# Design review: a minibinder for a cyanobacterial MpsC domain protein

The target is the Na+-translocating membrane potential-generating system MpsC domain-containing protein from Cyanophyceae, possibly a single domain of it.

Target sequence: MTRTCTATTPQRRRLRQAAASSNRYLNAVIHQFGGSDAVTIQGKERNTYRVVAELNNVAIRGTMAHVTQMLEDVRQTRAAYSDEELRRMTELELREARLLREMQPQGHLDIIRVVSEVIESCRDLALH

Starting binder, 87 residues: MLVIDFPFDLPNKDPDVLVFIAIETALSRSKSDEDELIIRFPKNGVVLIIRKRREGNKTILDIEINRGGIIRKVRIEFTSSRRRRRR

This is the structural model for those sequences.
């Protein structure tokens, strides 16, 4: 076990675990509905998982994620999130996953549209 | 055409952040294949103009970001390779 130098309360550990779980669940649901299709932003391809992650990070923190998150390469990008940001991210991701399963979208555009609708409906989760 | 005025302060005016705000707002507020949205943040002096259109198997967002007269343009393309193959 690799020890970090930061102290973590039991509550923060539970919040970190919940956010990691919600992220894995959301990505699995995105995969189920065709999340492998490409999105191009200024001529560069971005996979749907990354686009959704950036939308959610902007919605919760108002900033870009500076670390590329891959489905299997979870860096500790959320180490800088506050406890409240972790809580709000978990709730947002679970609502997105729930609505995606309910609506069963077809492909990356419709996936991103559903995610965008959840973000819009949950503006109280956004810090701003 | 949709015109949306947001009365709140933006926490971040980074144009990369504004691109994702534009994507979120355009897709949540417009269901048409072709549309134009003007999104204004009066407290920040920011205006986003988004033109959405479909070209074949692509949906294209052309986003103009105006921050106090400084303009940046970004194109987003949503491309599907095979969604219609099913029988």
């Amino acid at each position: 076990m690799t020890r970090t130098c930061t102290a973590t309360t039991p509550q923060r550990r539970r919040l970190r675990q919940a956010a990691a779980s919600s992220n894995r669940y959301l990505n699995a649901v995105i995969h189920q509905f065709g999340g492998s299709d490409a999105v191009t932003i200024q001529g560069k391809e971005r996979n749907t998982y990354r686009v959704v992650a950036e939308l959610n990070n902007v919605a919760i923190r108002g900033t870009m994620a500076h670390v590329t998150q891959m489905l299997e390469d979870v860096r500790q990008t959320r180490a800088a999130y506050s406890d409240e940001e972790l809580r709000r991210m978990t709730e947002l991701e679970l609502r997105e996953a729930r609505l995606l399963r309910e609506m069963q979208p077809q492909g990356h555009l419709d996936i991103i549209r559903v995610v965008s609708e959840v973000i819009e409906s949950c503006r109280d989760l956004a810090l701003h | 055409m949709l015109v949306i005025d947001f009365p709140f302060d933006l926490p971040n005016k980074d144009p990369d952040v504004l691109v994702f705000i534009a994507i979120e707002t355009a897709l949540s507020r417009s269901k048409s294949d072709e549309d134009e949205l003007i999104i204004r943040f009066p407290k920040n002096g920011v205006v986003l103009i988004i033109r959405k259109r479909r070209e074949g198997n692509k949906t294209i967002l052309d986003i103009e970001i105006n921050r106090g007269g400084i303009i940046r343009k970004v194109r987003i393309e949503f491309t599907s390779s095979r969604r219609r193959r099913r029988r």

The site spans a helical face of the target, including V51 to V58 and H108 to E120, an adjacent strand around T40, and a loop around M64. The binder's first helix lies against the helices and loop, while its fifth strand pairs with the target's strand. All structures and outcomes here are computational predictions, untested by experiment.

Mutated positions are always the binder's. Each variant is compared with the current lead, initially the starting binder.

## 1. Positions 27 and 81

The first variant changes L to W at position 27 and S to H at position 81. Helix residue L27 rests against target L109, I112 and R113, while loop residue S81 grazes target D37.

The variant is far less likely to bind, by the model, and is dropped. It has no reliable placement on the target. Tryptophan may be too bulky here, but the histidine could also be responsible.

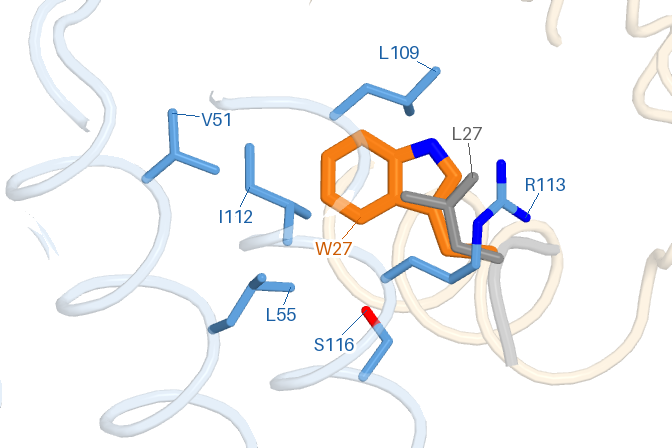
L to W at position 27, overlaid on the lead's pose near target L109, I112 and R113, with the old side chain gray, the new one orange and target residues blue. In every panel, a dashed line is a polar contact in that particular model; a bond that most other predictions lack is treated as absent in the text.

## 2. Positions 6 and 17

F to R at position 6 alters a first-strand residue that brushes target R123. V to T at position 17 alters a helix residue touching target V58, T63 and M64.

This pair is predicted to bind more tightly and becomes the current lead. R6 forms a salt bridge with target E120, despite lying near the like-charged R123. T17 retains V58, and binder P11 and N12 gain contact with target G62 and T63, respectively. The salt bridge is a plausible cause, though neither mutation is tested alone.

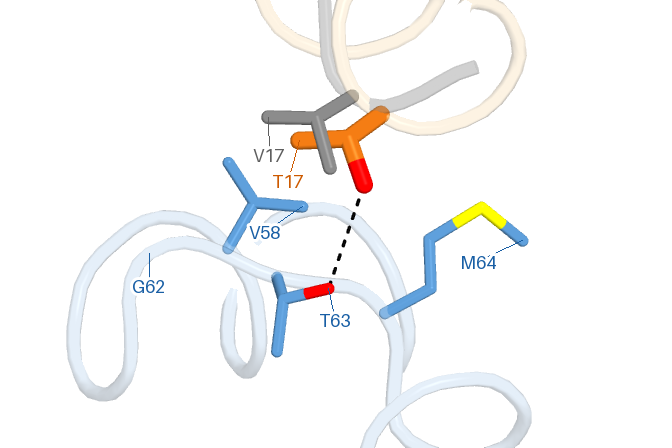
V to T at position 17, with target V58, G62, T63 and M64.

## 3. Positions 12, 19, 24 and 30

The mutations are N to S at position 12, V to T at position 19, E to R at position 24 and S to M at position 30. N12 touches target T63, while V19 and S30 have no lasting contacts. Helix residue E24 lies against target S116 and I119 and pairs with R123, but sits near the acidic E120.

Superior by the score, the variant takes the lead with all four mutations. R24 keeps S116 and I119, forms a salt bridge with target E120 and hydrogen bonds to the backbone of target H128. Binder D16 gains target H66, while binder K31 loses its salt bridge to target E117. With S12 only skimming the target and T19 and M30 out of contact, the charge reversal beside E120 is the likeliest explanation, though it is not isolated.

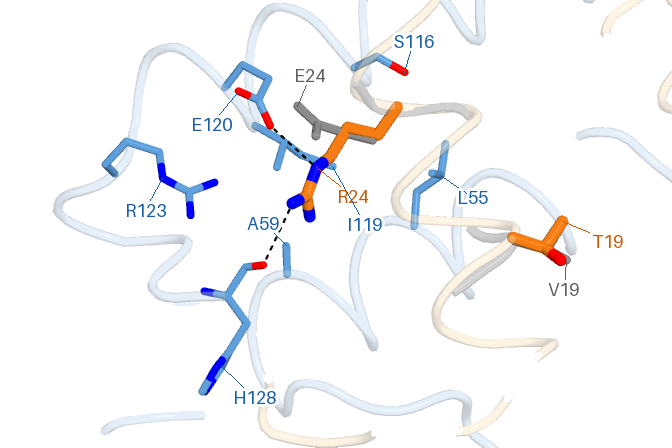
E to R at position 24 and V to T at position 19, with target S116, I119, E120, R123 and H128.

## 4. Positions 24, 28, 75 and 77

The helix receives R to V at position 24 and S to L at position 28, and the fifth strand R to Q at position 75 and E to R at position 77. R24 pairs with target E120, and S28 sits against target S116, E117 and E120. R75 and E77 make backbone hydrogen bonds to target Q42 and T40.

Predicted binding is much weaker, and the lead stands. The model cannot settle on a binding mode. Valine cannot supply arginine's salt bridge, and leucine may crowd a polar patch, but the causes cannot be separated.

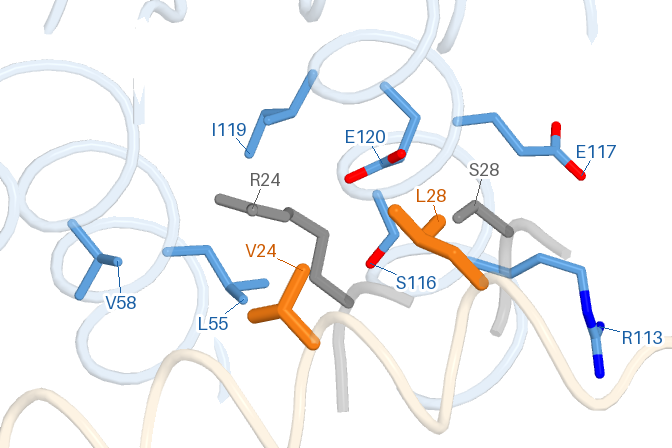
R to V at position 24 and S to L at position 28, overlaid on the lead's pose near target S116, E117, I119 and E120.

## 5. Positions 24 and 78

Two conservative mutations follow: R to K at position 24 and F to Y at position 78. R24 reaches target E120 and H128, while F78, on the fifth strand, nestles among target V39, H108, L109 and I112.

The result is far inferior by the score and is not kept. K24 preserves the E120 salt bridge but loses the H128 hydrogen bond and lies near target R123. Y78 loses I112. Arginine's broader hydrogen-bonding group may matter beyond its charge, or tyrosine's hydroxyl may suit this largely nonpolar patch poorly.

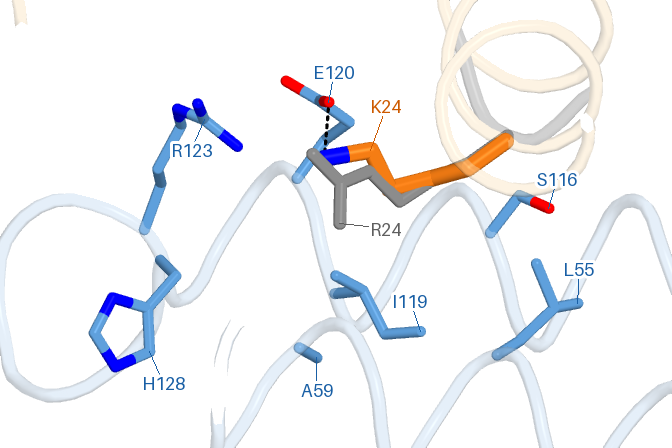
R to K at position 24, with target S116, I119, E120, R123 and H128.

## 6. Positions 11, 21, 77 and 82

This variant combines P to R at position 11, I to V at position 21, E to R at position 77 and R to L at position 82. Loop residue P11 touches target G62 and H128, and helix residue I21 touches target V58. E77 bonds to target T40, and loop residue R82 pairs with target D37.

Predicted binding is about the same, so the lead is unchanged. R11 hydrogen bonds to the backbone of target R61, close to its positive charge. V21 only grazes V58, L82 loses D37, and R77 keeps the backbone bond. The D37 salt bridge appears dispensable.

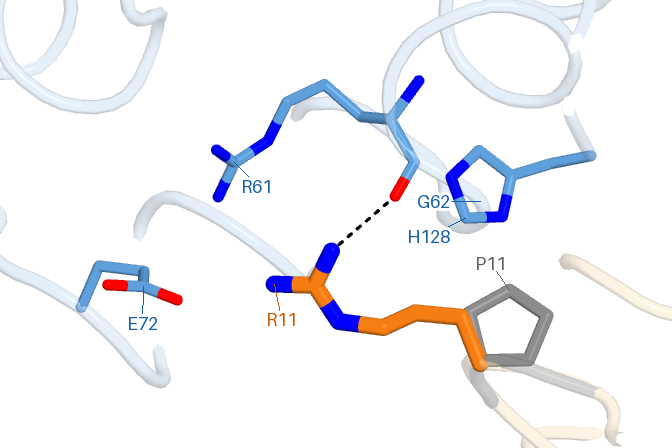
P to R at position 11, with target R61, G62 and H128.

## 7. Positions 16, 20, 23 and 27

The helix takes D to E at position 16, F to W at position 20, I to W at position 23 and L to M at position 27. D16 touches target M64 and H66, and F20 sits among target I41, V51, E54, L55 and M64. I23 brushes target I112 and S116, while L27 meets target L109, I112 and R113.

The variant is predicted to bind more weakly and is set aside. E16 hydrogen bonds to H66 and W23 reaches I41, V51 and I112, but W20 loses I41 and M27 keeps only R113. The strand's backbone bonds to target T40 and Q42 also disappear, suggesting that the added bulk pries the strands apart.

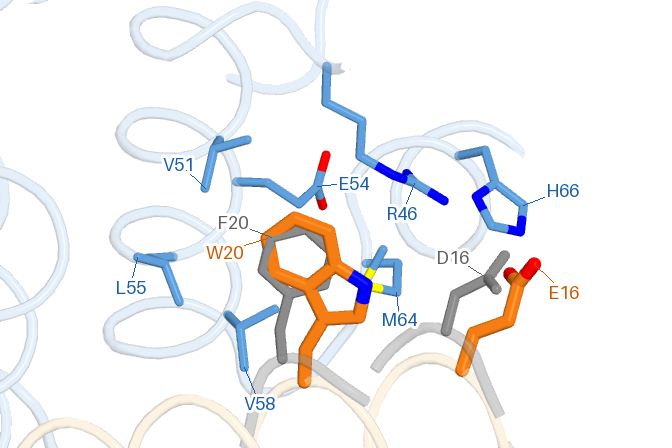
F to W at position 20 and D to E at position 16, with target V51, E54, L55, M64 and H66.

## 8. Positions 16, 20, 59 and 81

Here the mutations are D to K at position 16, F to H at position 20, T to Y at position 59 and S to R at position 81. D16 and F20 both touch target M64, and fourth-strand T59 skims target L109. In the current lead, S81 hydrogen bonds to target Q106 and D110.

The score rates the two designs about equal, and the lead stays. K16 loses target H66, H20 loses target I41 and V51, and R81 bonds only to Q106. Y59 leans on L109, which may compensate. A smaller ring at position 20 seems tolerable in this combination.

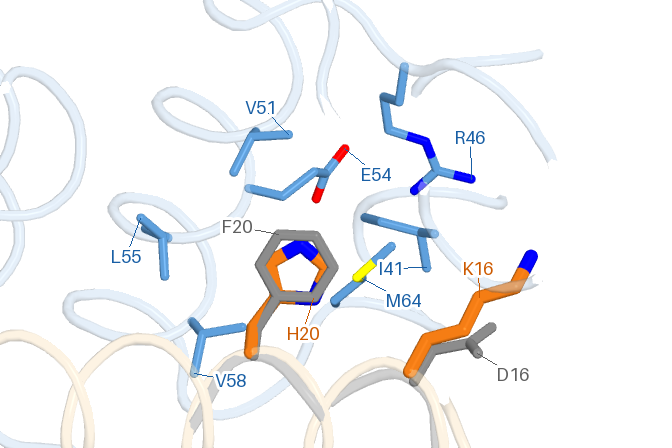
F to H at position 20 and D to K at position 16, with target I41, V51, E54, L55 and M64.

## 9. Positions 14 and 27

D to S at position 14 changes a loop residue in faint contact with target M64 and V67. L to S at position 27 shortens the side chain facing target L109, I112 and R113.

By the model, binding is about as likely as before, and the lead remains. S14 has no lasting contact and S27 keeps only I112, while binder T79 gains a backbone bond to target A38. Leucine is apparently not essential, although the extra strand pairing may mask a cost.

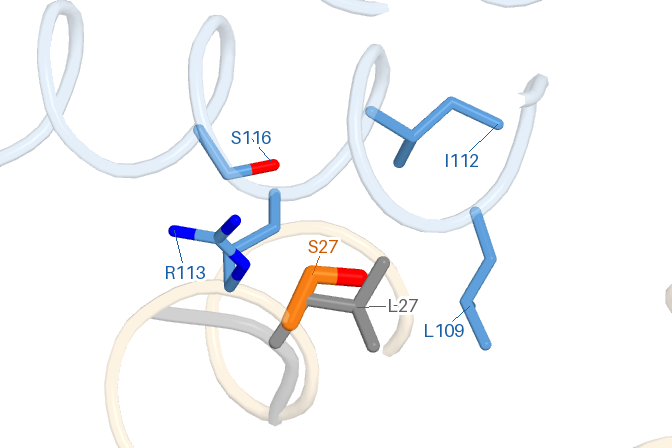
L to S at position 27, with target L109, I112, R113 and S116.

## 10. Positions 77 and 82

E to H at position 77 accompanies R to M at position 82. E77 bonds to the backbone of target T40, and R82 forms a salt bridge with target D37.

Predicted binding hardly changes, and neither mutation is kept. H77 retains the bond, which uses main-chain atoms. M82 gives up D37, again suggesting that this salt bridge adds little.

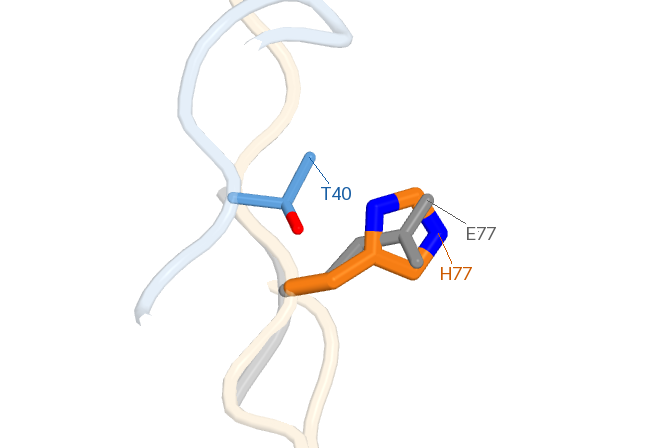
E to H at position 77, beside target T40.

## 11. Positions 59 and 77

This variant pairs T to M at position 59, where threonine grazes target L109, with E to Q at position 77, opposite target T40.

It is level with the lead by the score and is not adopted. M59 makes fuller contact with L109, and Q77 keeps the backbone bond. Neither that added contact nor the lost charge seems to matter much.

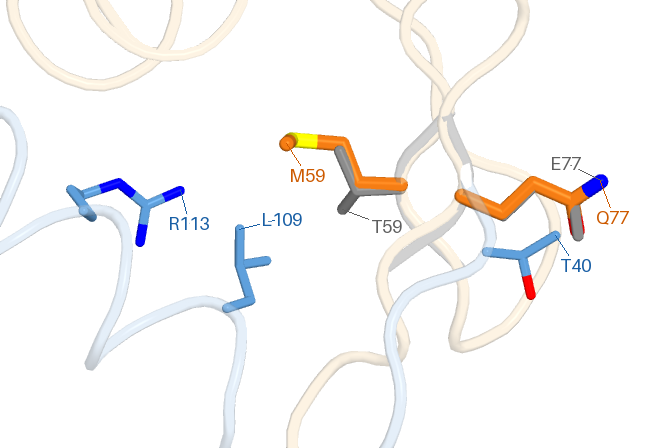
E to Q at position 77 and T to M at position 59, with target T40, L109 and R113.

## 12. Positions 21 and 59

The mutations are I to L at position 21 and T to V at position 59. I21 rests on target V58, and T59 lightly touches target L109.

The model finds this variant about as likely to bind, leaving the lead in place. L21 keeps V58, V59 settles against L109, and binder D14 gains contact with target V67. Both positions seem to accept modest nonpolar substitutions.

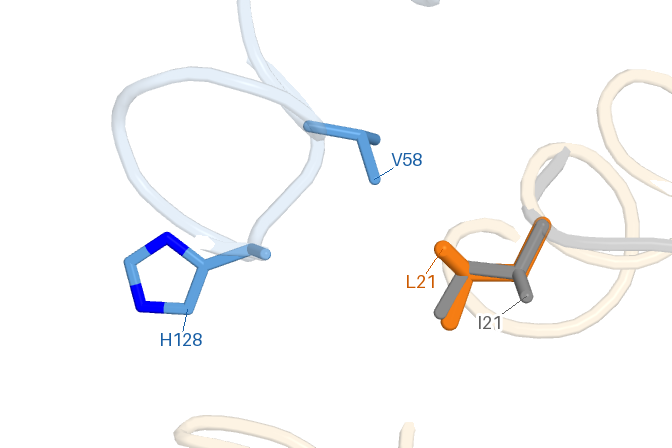
I to L at position 21, with target V58 and H128.

## 13. Positions 20, 77, 78 and 81

F to I at position 20 joins E to V at position 77, F to R at position 78 and S to H at position 81. F20 covers the target patch around V51 and L55, and F78 the one around L109 and I112. E77 bonds to target T40, and S81 to target Q106 and D110.

The variant is predicted to bind far more weakly and is discarded. V77 keeps its bond, but I20 trades target I41 and V51 for V58, R78 loses H108 and I112, and H81 loses its contacts. Binder T79 also loses its hydrogen bond to target H108. A charge in F78's largely nonpolar setting is a likely contributor.

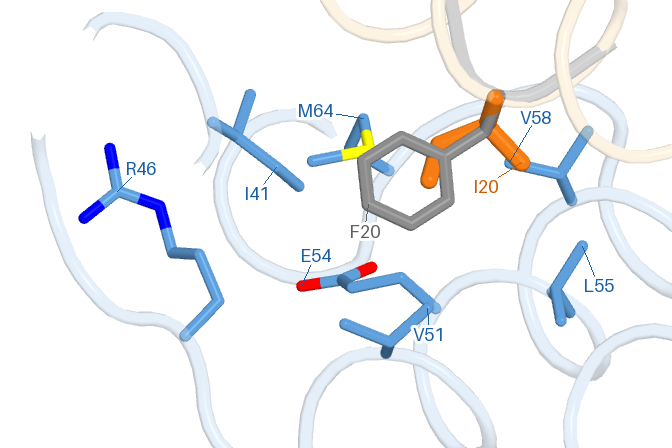
F to I at position 20, with target I41, V51, E54, L55, V58 and M64.

## 14. Positions 17, 24, 59 and 82

This set is T to I at position 17, R to L at position 24, T to M at position 59 and R to I at position 82. In the current lead, T17 touches target V58 and T63 and hydrogen bonds to the backbone of M64. R24 engages target E120 and H128, T59 brushes target L109, and R82 pairs with target D37.

By the score it is greatly inferior, so the lead holds. I17 loses V58 and the hydrogen bond. L24 keeps target S116 and I119 but neither polar interaction, although binder R29 now pairs with E120. Since M59 and loss of the D37 salt bridge are tolerated elsewhere, positions 17 and 24 are the stronger suspects.

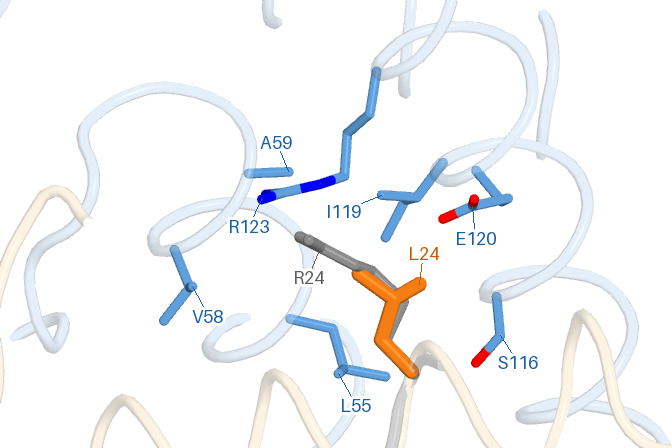
R to L at position 24, with target S116, I119, E120 and R123.

## 15. Positions 12, 14, 27 and 78

The variant carries S to T at position 12, D to A at position 14, L to E at position 27 and F to H at position 78. S12 and D14 skim the target's loop region around T63 and M64. L27 and F78 both touch target L109 and I112.

Binding is much less likely, by the model, and the variant is dropped. No dependable pose emerges. Making both neighbors of L109 and I112 polar may remove too much hydrophobic contact at once.

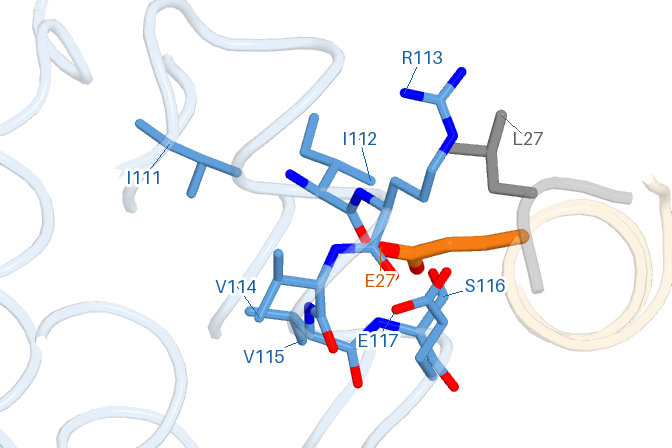
L to E at position 27, overlaid on the lead's pose near target I112, R113 and S116.

## 16. Positions 20 and 27

F to W at position 20 enlarges the ring facing target I41, V51, E54, L55 and M64. L to E at position 27 puts an acid where leucine meets target L109, I112 and R113.

The pair is predicted to bind more weakly and is not retained. W20 keeps the ring's partners, while E27 forms a salt bridge with R113 but loses L109. Binder D16 and I21 lose target H66 and V58, and binder K52 sits near the like-charged R113. The larger ring may shift the helix, or the acid may be costly beside I112.

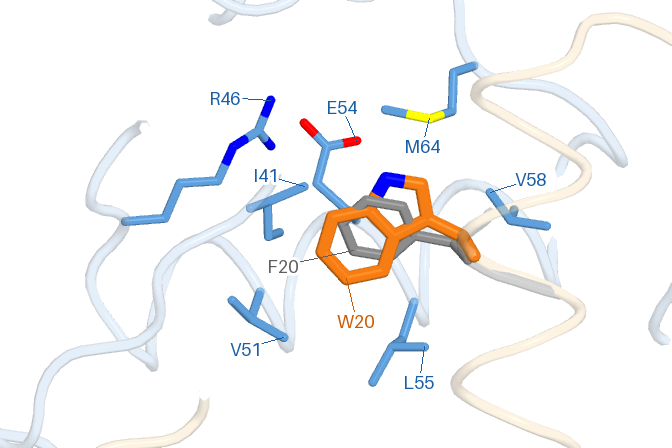
F to W at position 20, with target I41, V51, E54, L55 and M64.

## 17. Positions 23, 24, 77 and 82

The mutations are I to Q at position 23, R to A at position 24, E to D at position 77 and R to K at position 82. I23 grazes target I112 and S116, and R24 engages target E120 and H128. E77 bonds to target T40, and R82 pairs with target D37.

Predicted binding is far weaker, and the lead stays. The model finds no convincing placement. Losing R24 is a plausible cause, though aspartate is also a poor strand former.

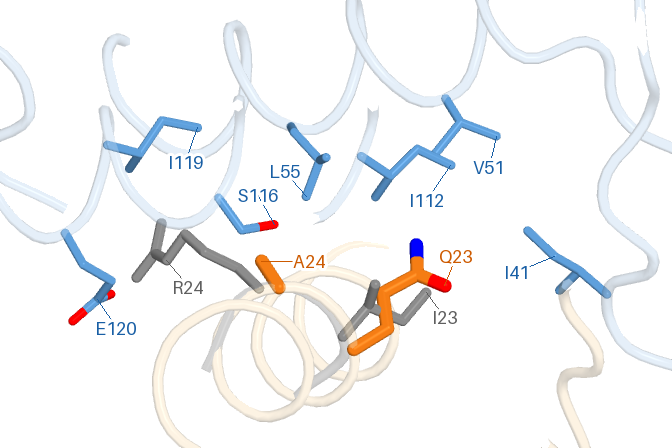
R to A at position 24 and I to Q at position 23, overlaid on the lead's pose near target I112, S116, I119 and E120.

## The best design and what the predictions favor

Variant 3 is the best overall. It carries R6 and T17 from variant 2, plus S12, T19, R24 and M30. It is far superior to the start by the score, and its interface is predicted with confidence.

Final sequence: MLVIDRPFDLPSKDPDTLTFIAIRTALSRMKSDEDELIIRFPKNGVVLIIRKRREGNKTILDIEINRGGIIRKVRIEFTSSRRRRRR

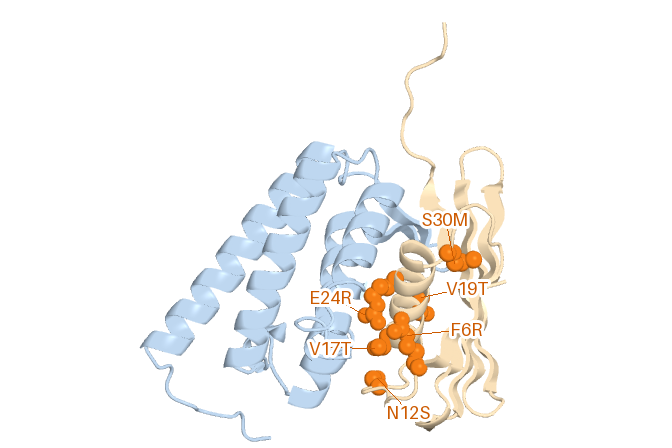
The whole final complex, with the target pale blue, the binder pale orange and side chains that differ from the start as orange spheres.

The predictions favor positive charge facing target E120, supplied by binder R6 and R24. They also favor phenylalanine at position 78, against target V39, H108, L109 and I112. Every variant that replaces R24 or F78 is far inferior by the score, even with lysine or tyrosine, although each carries other mutations.

On the binder's helix, the favored arrangement is threonine at position 17 beside target M64 and a moderately sized ring at position 20 against target V51 and L55. Position 27 takes leucine, with serine tolerated. Tryptophan at 20 or 27, glutamate at 27 and histidine at 81 appear only in variants predicted to bind more weakly, and are best avoided.

Backbone pairing with target T40 and Q42 is worth preserving, but several side chains can support it at position 77. Positions 21, 59 and 82 also allow some variety, with no predicted gain from the substitutions tried.